Designing a minibinder against a beta-ketoacyl synthase N-terminal domain-containing protein

The target is a beta-ketoacyl synthase N-terminal domain-containing protein from Pseudomonadota.

Target sequence: MAGNLAATLASLPLKPGYYVATDTACSAASHATTVLLRREGIGGARDYCHFERIEQTGPQSYRVTQSCAELQGGLPAQTSVVTWTIPGATRFQTRSADGWEHRARHCEQSQMPADWQANDIGDVTG

Starting binder sequence: MLEFLKEFFKLVYEGMKKNPKEFEIVLVDKETGNMGTVIVDGDAALVRIYEKGIRKFQKIMPKEELYKKVEDFLEDEEKLKELLQ

The predicted pose of the binder on its target:
Amino acid sequence: MAGNLAATLASLPLKPGYYVATDTACSAASHATTVLLRREGIGGARDYCHFERIEQTGPQSYRVTQSCAELQGGLPAQTSVVTWTIPGATRFQTRSADGWEHRARHCEQSQMPADWQANDIGDVTG
Amino acid sequence: MLEFLKEFFKLVYEGMKKNPKEFEIVLVDKETGNMGTVIVDGDAALVRIYEKGIRKFQKIMPKEELYKKVEDFLEDEEKLKELLQ
Repeated sequence: MAGNLAATLASLPLKPGYYVATDTACSAASHATTVLLRREGIGGARDYCHFERIEQTGPQSYRVTQSCAELQGGLPAQTSVVTWTIPGATRFQTRSADGWEHRARHCEQSQMPADWQANDIGDVTG
Repeated sequence: MLEFLKEFFKLVYEGMKKNPKEFEIVLVDKETGNMGTVIVDGDAALVRIYEKGIRKFQKIMPKEELYKKVEDFLEDEEKLKELLQ
């Protein structure tokens, strides 16, 4: 259950799909700058993080308990708490416990480089 | 951990020399849980470092920035904190 000051949510208020680092144009997306957001988690080229708990801590702020695994390394999943700021349905900023910040915005698949447009992400956006 | 990172960034250096436009490095020591990964693709690099199974560092940076920092670290191990900030 959520903490005393926060509401627990089933999902983040974000449009599912591709998100690209904000300093990179959608048409210049690469495996280093792009993640795929699903209702239950978020993944990049080499990792996937499952959202274990989502707590809204303010009008645009969320504390998300994430269980993340590096897909090729064989290490067990690690749980951490990440702060998300979501000013609208198509943008987010995260701050990890180690202080790393990541800012991204939604890119329609049609805006992505040609290679990315061929991917079938209908199960995410569907 | 320092010796692991020296090995990891040496592999990154070799990758950047072999294919500076696109490459990936994964080094894992399953006994300790230390792991490093790099993806270089397009103009950007994504670097992740795990210590004892815990992700301690993750950053997206321009690939030329990564290359300079890796070269600096391999020549002077005191430059590690500049690389991982």

All structures and binding effects here are model predictions, and experiments might show otherwise.

Round 1 mutates the binder from D to F at position 41 and L to F at position 46. In predicted binding, the parent sequence, meaning the best design so far, has a large advantage. Its D41 hydrogen bonds to target S30 and H31, and its L46 rests on target A32. The variant cannot be placed reliably, perhaps because the rings crowd this loop.

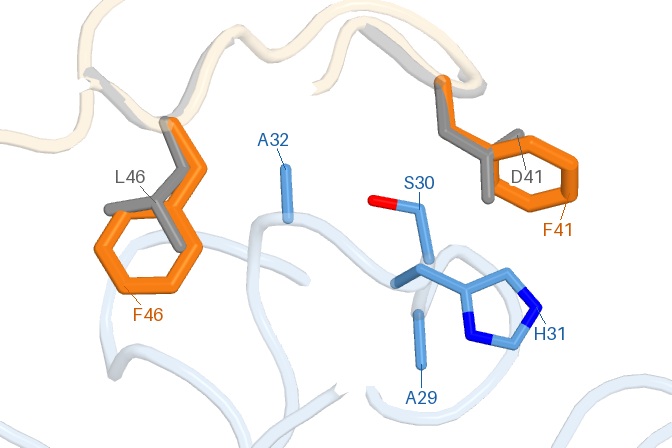
D to F at position 41 and L to F at position 46, overlaid on the parent pose, with old side chains gray, new ones orange and target S30, H31 and A32 blue. Throughout, dashed lines are the polar contacts of just the one model drawn; the description keeps to bonds found in a majority of the models.

Round 2 makes V to Q at position 26 and T to V at position 37, and the predicted interaction is greatly strengthened. Binder V26 has no stable partner, whereas Q26 hydrogen bonds to target R46 and the Q72 backbone. Binder V37 settles against target E70, which threonine only grazes. Either mutation could explain the gain, and both enter the parent sequence.

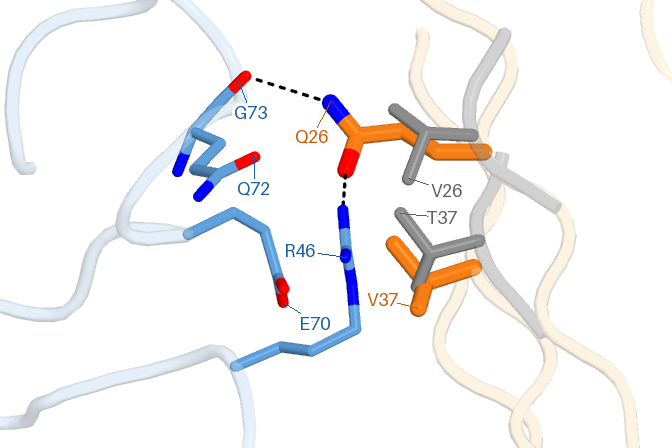
V to Q at position 26 and T to V at position 37, near target R46, E70 and Q72.

In round 3, the binder with Q to N at position 26 and L to F at position 46 is a far weaker predicted hit than the parent sequence. Its placement is uncertain. The shorter amide may fall short of target R46 and Q72, or phenylalanine may fit poorly against target A32.

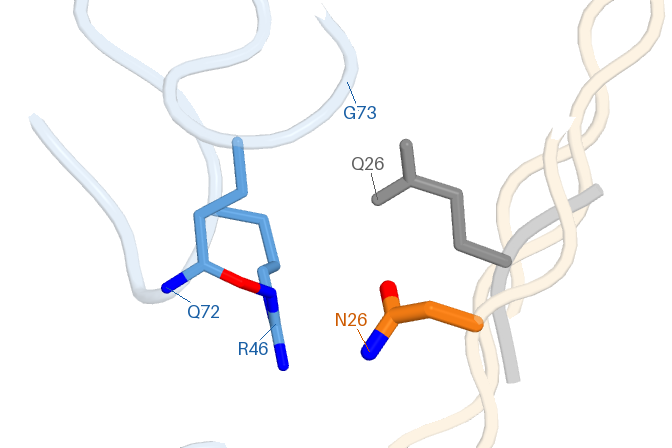
Q to N at position 26, near target R46 and Q72.

The round 4 variant, V to D at position 28 and F to A at position 57, is expected to bind less avidly. Binder V28 lies against target G73 and L75, while aspartate instead hydrogen bonds to the target G74 backbone, possibly a poor exchange for nonpolar contact. Binder position 57 only skims the target in either form.

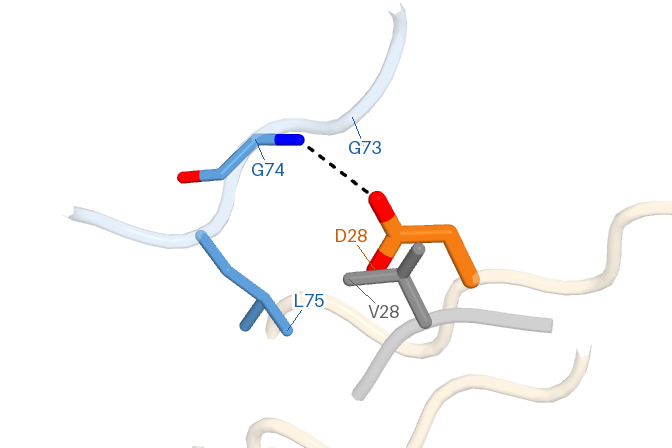
V to D at position 28, near target G73, G74 and L75.

Round 5 sets Q to V at position 26 and I to V at position 60 against the parent sequence, and the predicted advantage goes to the parent. Binder V26 touches target R46 but cannot make glutamine's hydrogen bonds, and position 60 shifts from target T33 to A32. This fits a useful role for Q26 without isolating it.

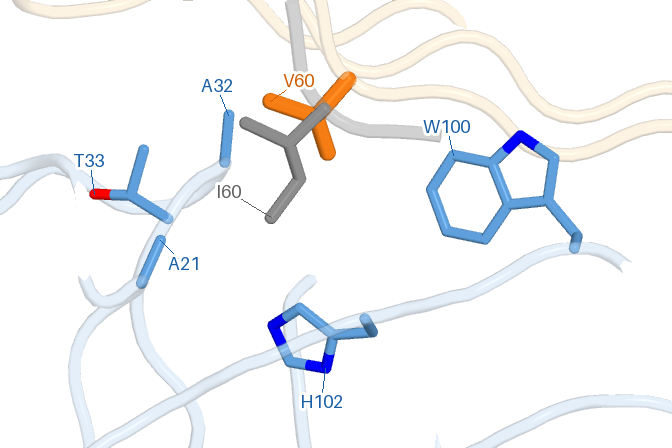
I to V at position 60, near target A32 and T33.

Once round 6 makes K to E at position 30 and V to A at position 37, the modelled interaction is severely undermined. Binder K30 and V37 normally lean on target L75 and E70, respectively. No dependable complex emerges, so lost packing and the charge reversal are only possible causes.

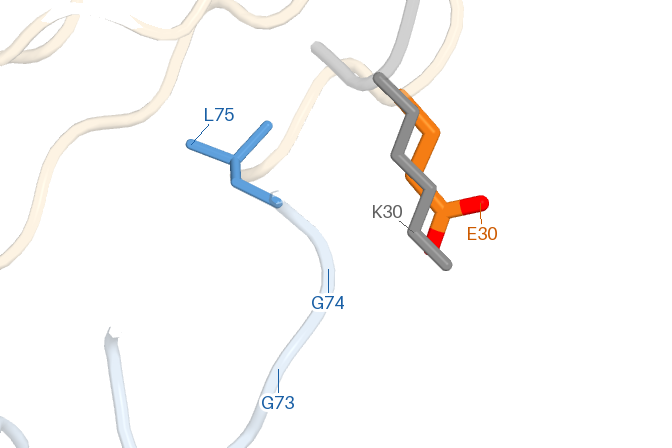
K to E at position 30, near target G74 and L75.

In round 7, the binder with Y to F at position 50 is predicted to be a comparable hit. The ring still lies against target E70 but loses its hydrogen bond there, suggesting that the hydroxyl is dispensable. The parent sequence stays unchanged.

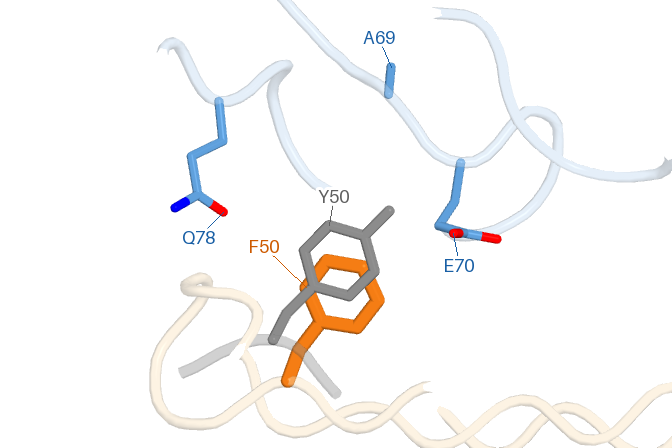
Y to F at position 50, near target E70 and Q78.

The round 8 variant, I to H at position 39, is expected to bind far less avidly. Isoleucine fits among target H31, A32 and R46. Histidine loses A32, and binder D41 loses its backbone hydrogen bond to target S30. A polar ring may unsettle this snug site.

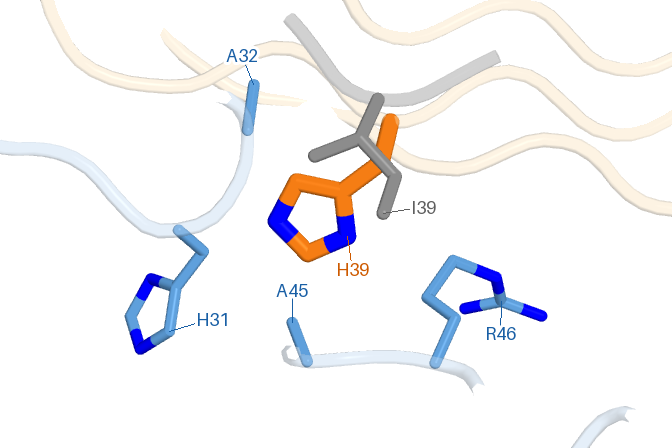
I to H at position 39, near target H31, A32 and R46.

Round 9 compares I to V at position 39 with the parent sequence, and predicted binding is a tie. Valine keeps target R46 and trades H31 and A32 for A45. It is not carried forward, but it suggests that a compact aliphatic side chain matters more than its exact partners.

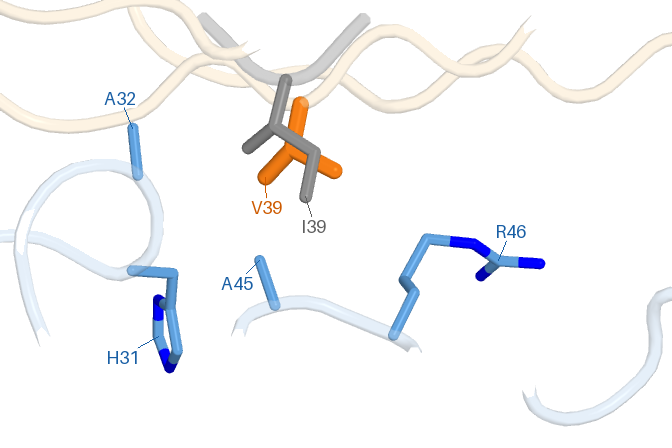
I to V at position 39, near target H31, A32, A45 and R46.

With V to E at position 28 and A to P at position 44 in round 10, the predicted interaction is greatly weakened. Like aspartate, binder E28 gives up target G73 and L75 for a hydrogen bond to the G74 backbone. Binder P44 gains contact with target T33, but proline lacks a backbone NH and may distort its strand.

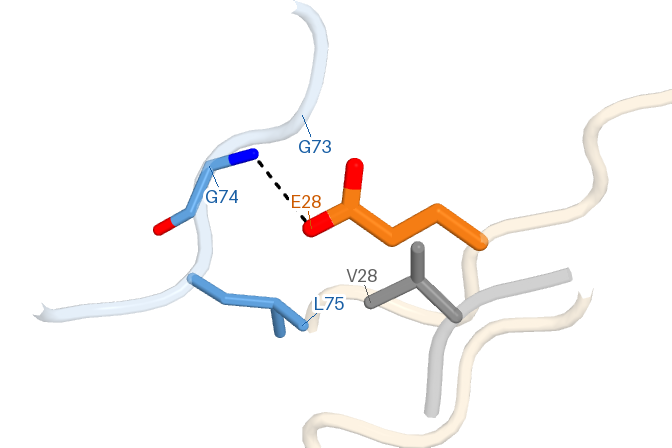
V to E at position 28, near target G73, G74 and L75.

In round 11, the binder with M to A at position 35 and F to L at position 57 is a much weaker predicted hit. Methionine spans target E70, G73 and L75, whereas alanine merely brushes L71 and L75. Binder position 57 stays peripheral, so losing methionine is the likelier cause, though it is not tested alone.

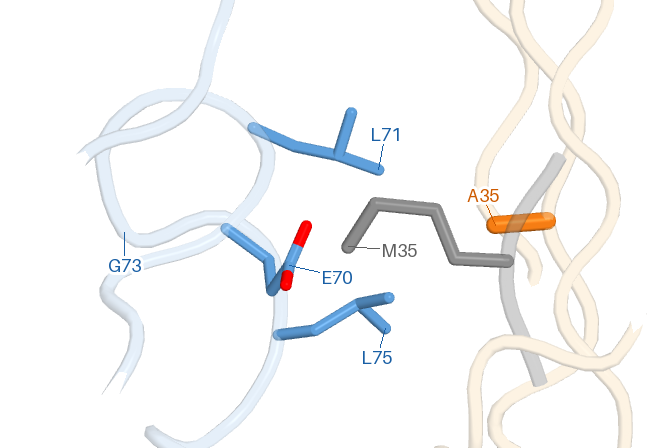
M to A at position 35, near target E70, G73 and L75.

The round 12 variant, G to W at position 33, is expected to bind less avidly. Glycine hardly reaches target L75, while tryptophan covers G74, L75 and P76. However, binder V28 loses target G73 and L75, and binder V37 loses target E70. The large ring seems to displace useful packing.

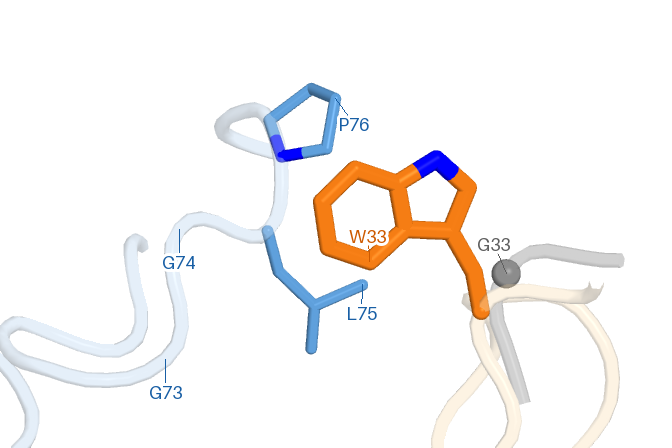
G to W at position 33, near target G74, L75 and P76.

Round 13 tests E to D at position 24 and R to S at position 48, and the parent sequence has a large predicted advantage. Binder D24 preserves the salt bridge to target R46. Serine, short and neutral, loses arginine's salt bridges to target D47 and E70, which probably accounts for much of the drop.

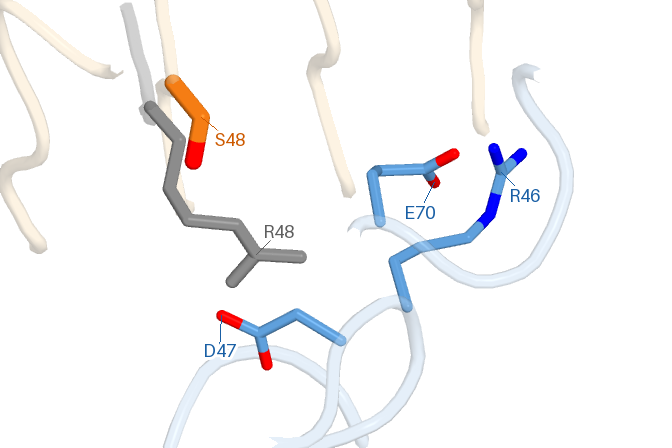
R to S at position 48, near target D47 and E70.

Once round 14 makes A to P at position 45 and R to K at position 55, the computed interaction is badly undermined. Binder R55 pairs with target D47 and E70 and touches W100, while binder A45 only grazes target A32. The variant has no trustworthy placement. Lysine may not reproduce arginine's bridging, or proline may disrupt the sheet.

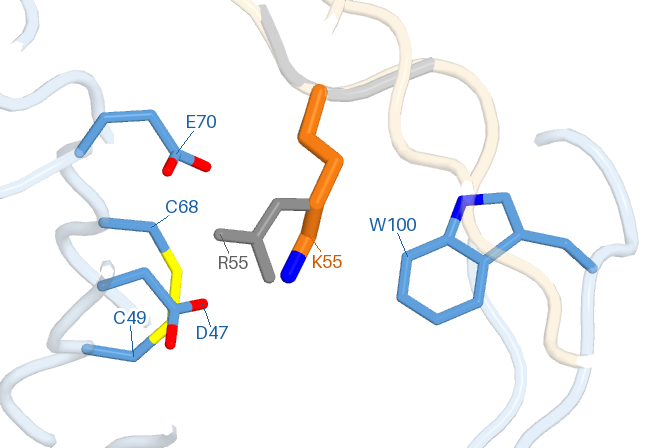
R to K at position 55, overlaid on the parent pose near target D47, E70 and W100.

In round 15, the binder with Q to H at position 26 and D to E at position 41 is a comparable predicted hit. Binder H26 rests on target Q72 without glutamine's hydrogen bonds. Binder E41 still hydrogen bonds to target S30 and H31, so either acid appears acceptable. Neither mutation is kept.

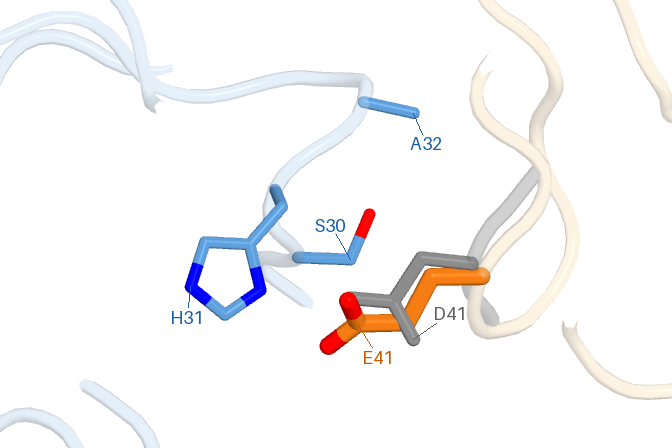
D to E at position 41, near target S30 and H31.

The round 16 variant, Q to F at position 58, is expected to bind more avidly. Glutamine lies against target W100, whereas phenylalanine meets target H102. Ring packing plausibly suits this aromatic patch, even though binder Q26 loses its hydrogen bond to target R46. This becomes the parent sequence.

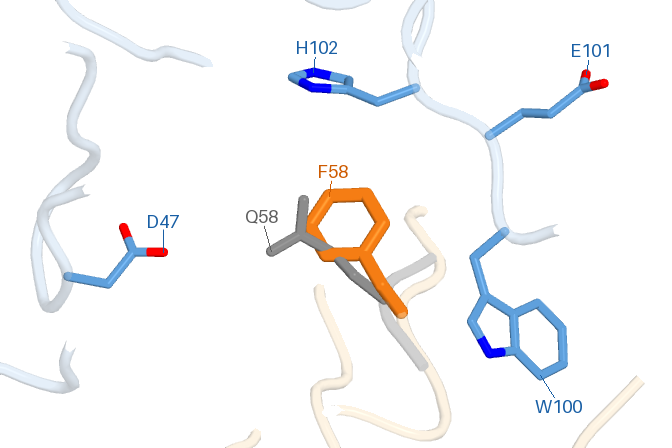
Q to F at position 58, near target W100 and H102.

Round 17 sets E to K at position 22 and Y to L at position 50 against that parent, and the predicted advantage goes to the variant. Binder K22 grazes target H31, where glutamate has no partner. Binder L50 loses tyrosine's hydrogen bond and most of its contact with target E70. Although binder K56 gains packing on target D98, the contacts do not clearly explain the improvement. Both mutations are kept.

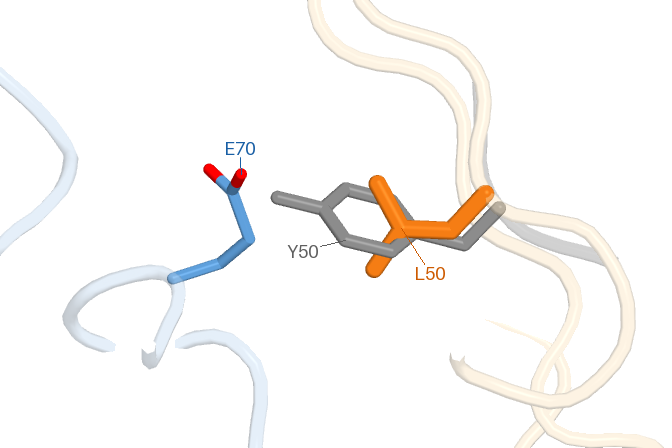
Y to L at position 50, near target E70.

With K to E at position 22 and F to Q at position 58 in round 18, the predicted interaction is preserved. Binder E22 loses the faint contact with target H31. Binder F58 now covers target W100 and H102 in the parent, and glutamine keeps only W100. The tie points to L50 as the useful part of round 17 and suggests that F58 is not essential alongside it. The parent sequence stands.

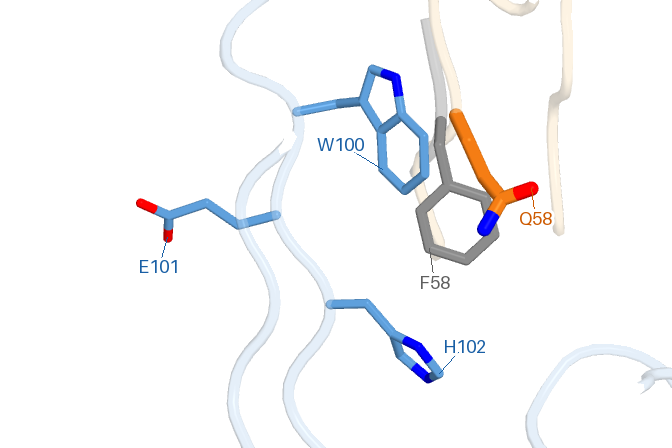
F to Q at position 58, near target W100 and H102.

The best design comes from round 17 and carries K22, Q26, V37, L50 and F58. It has a confidently modelled interface and is predicted to bind far better than the start.

Final sequence: MLEFLKEFFKLVYEGMKKNPKKFEIQLVDKETGNMGVVIVDGDAALVRILEKGIRKFFKIMPKEELYKKVEDFLEDEEKLKELLQ

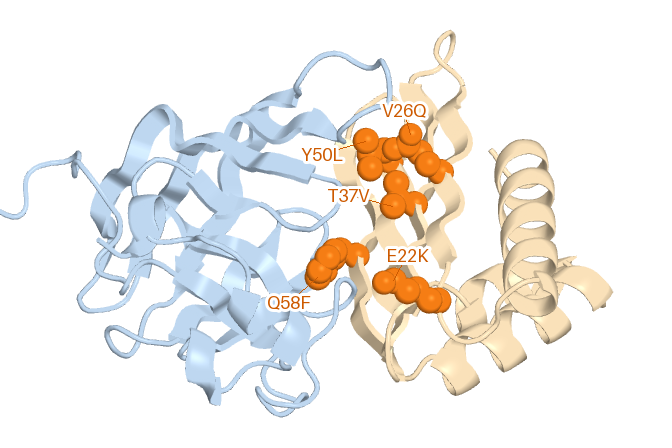
The final complex, with the target pale blue, the binder pale orange and side chains that differ from the start as orange spheres.

Against this target, the predictions favor a binder sheet that combines complementary charges with close nonpolar packing. Arginines at binder positions 48 and 55 meet target D47 and E70, an acid at 24 meets target R46, and lysine at 56 meets target D98. Glutamine or histidine at 26 faces the target loop around Q72, and an acid at 41 holds target S30 and H31.

For packing, the predictions favor binder V28 and M35 against target G73 and L75, isoleucine or valine at 39, and binder L46 and I60 against target A32 and T33. They also lean toward valine at 37 and leucine at 50, with phenylalanine at 58 helpful but apparently optional. They disfavor histidine at 39 and tryptophan at 33. With less certainty, because these mutations come in pairs, they also disfavor acids at 28, phenylalanine at 41 or 46, small replacements at 35, 37 or 48, and prolines within the strands.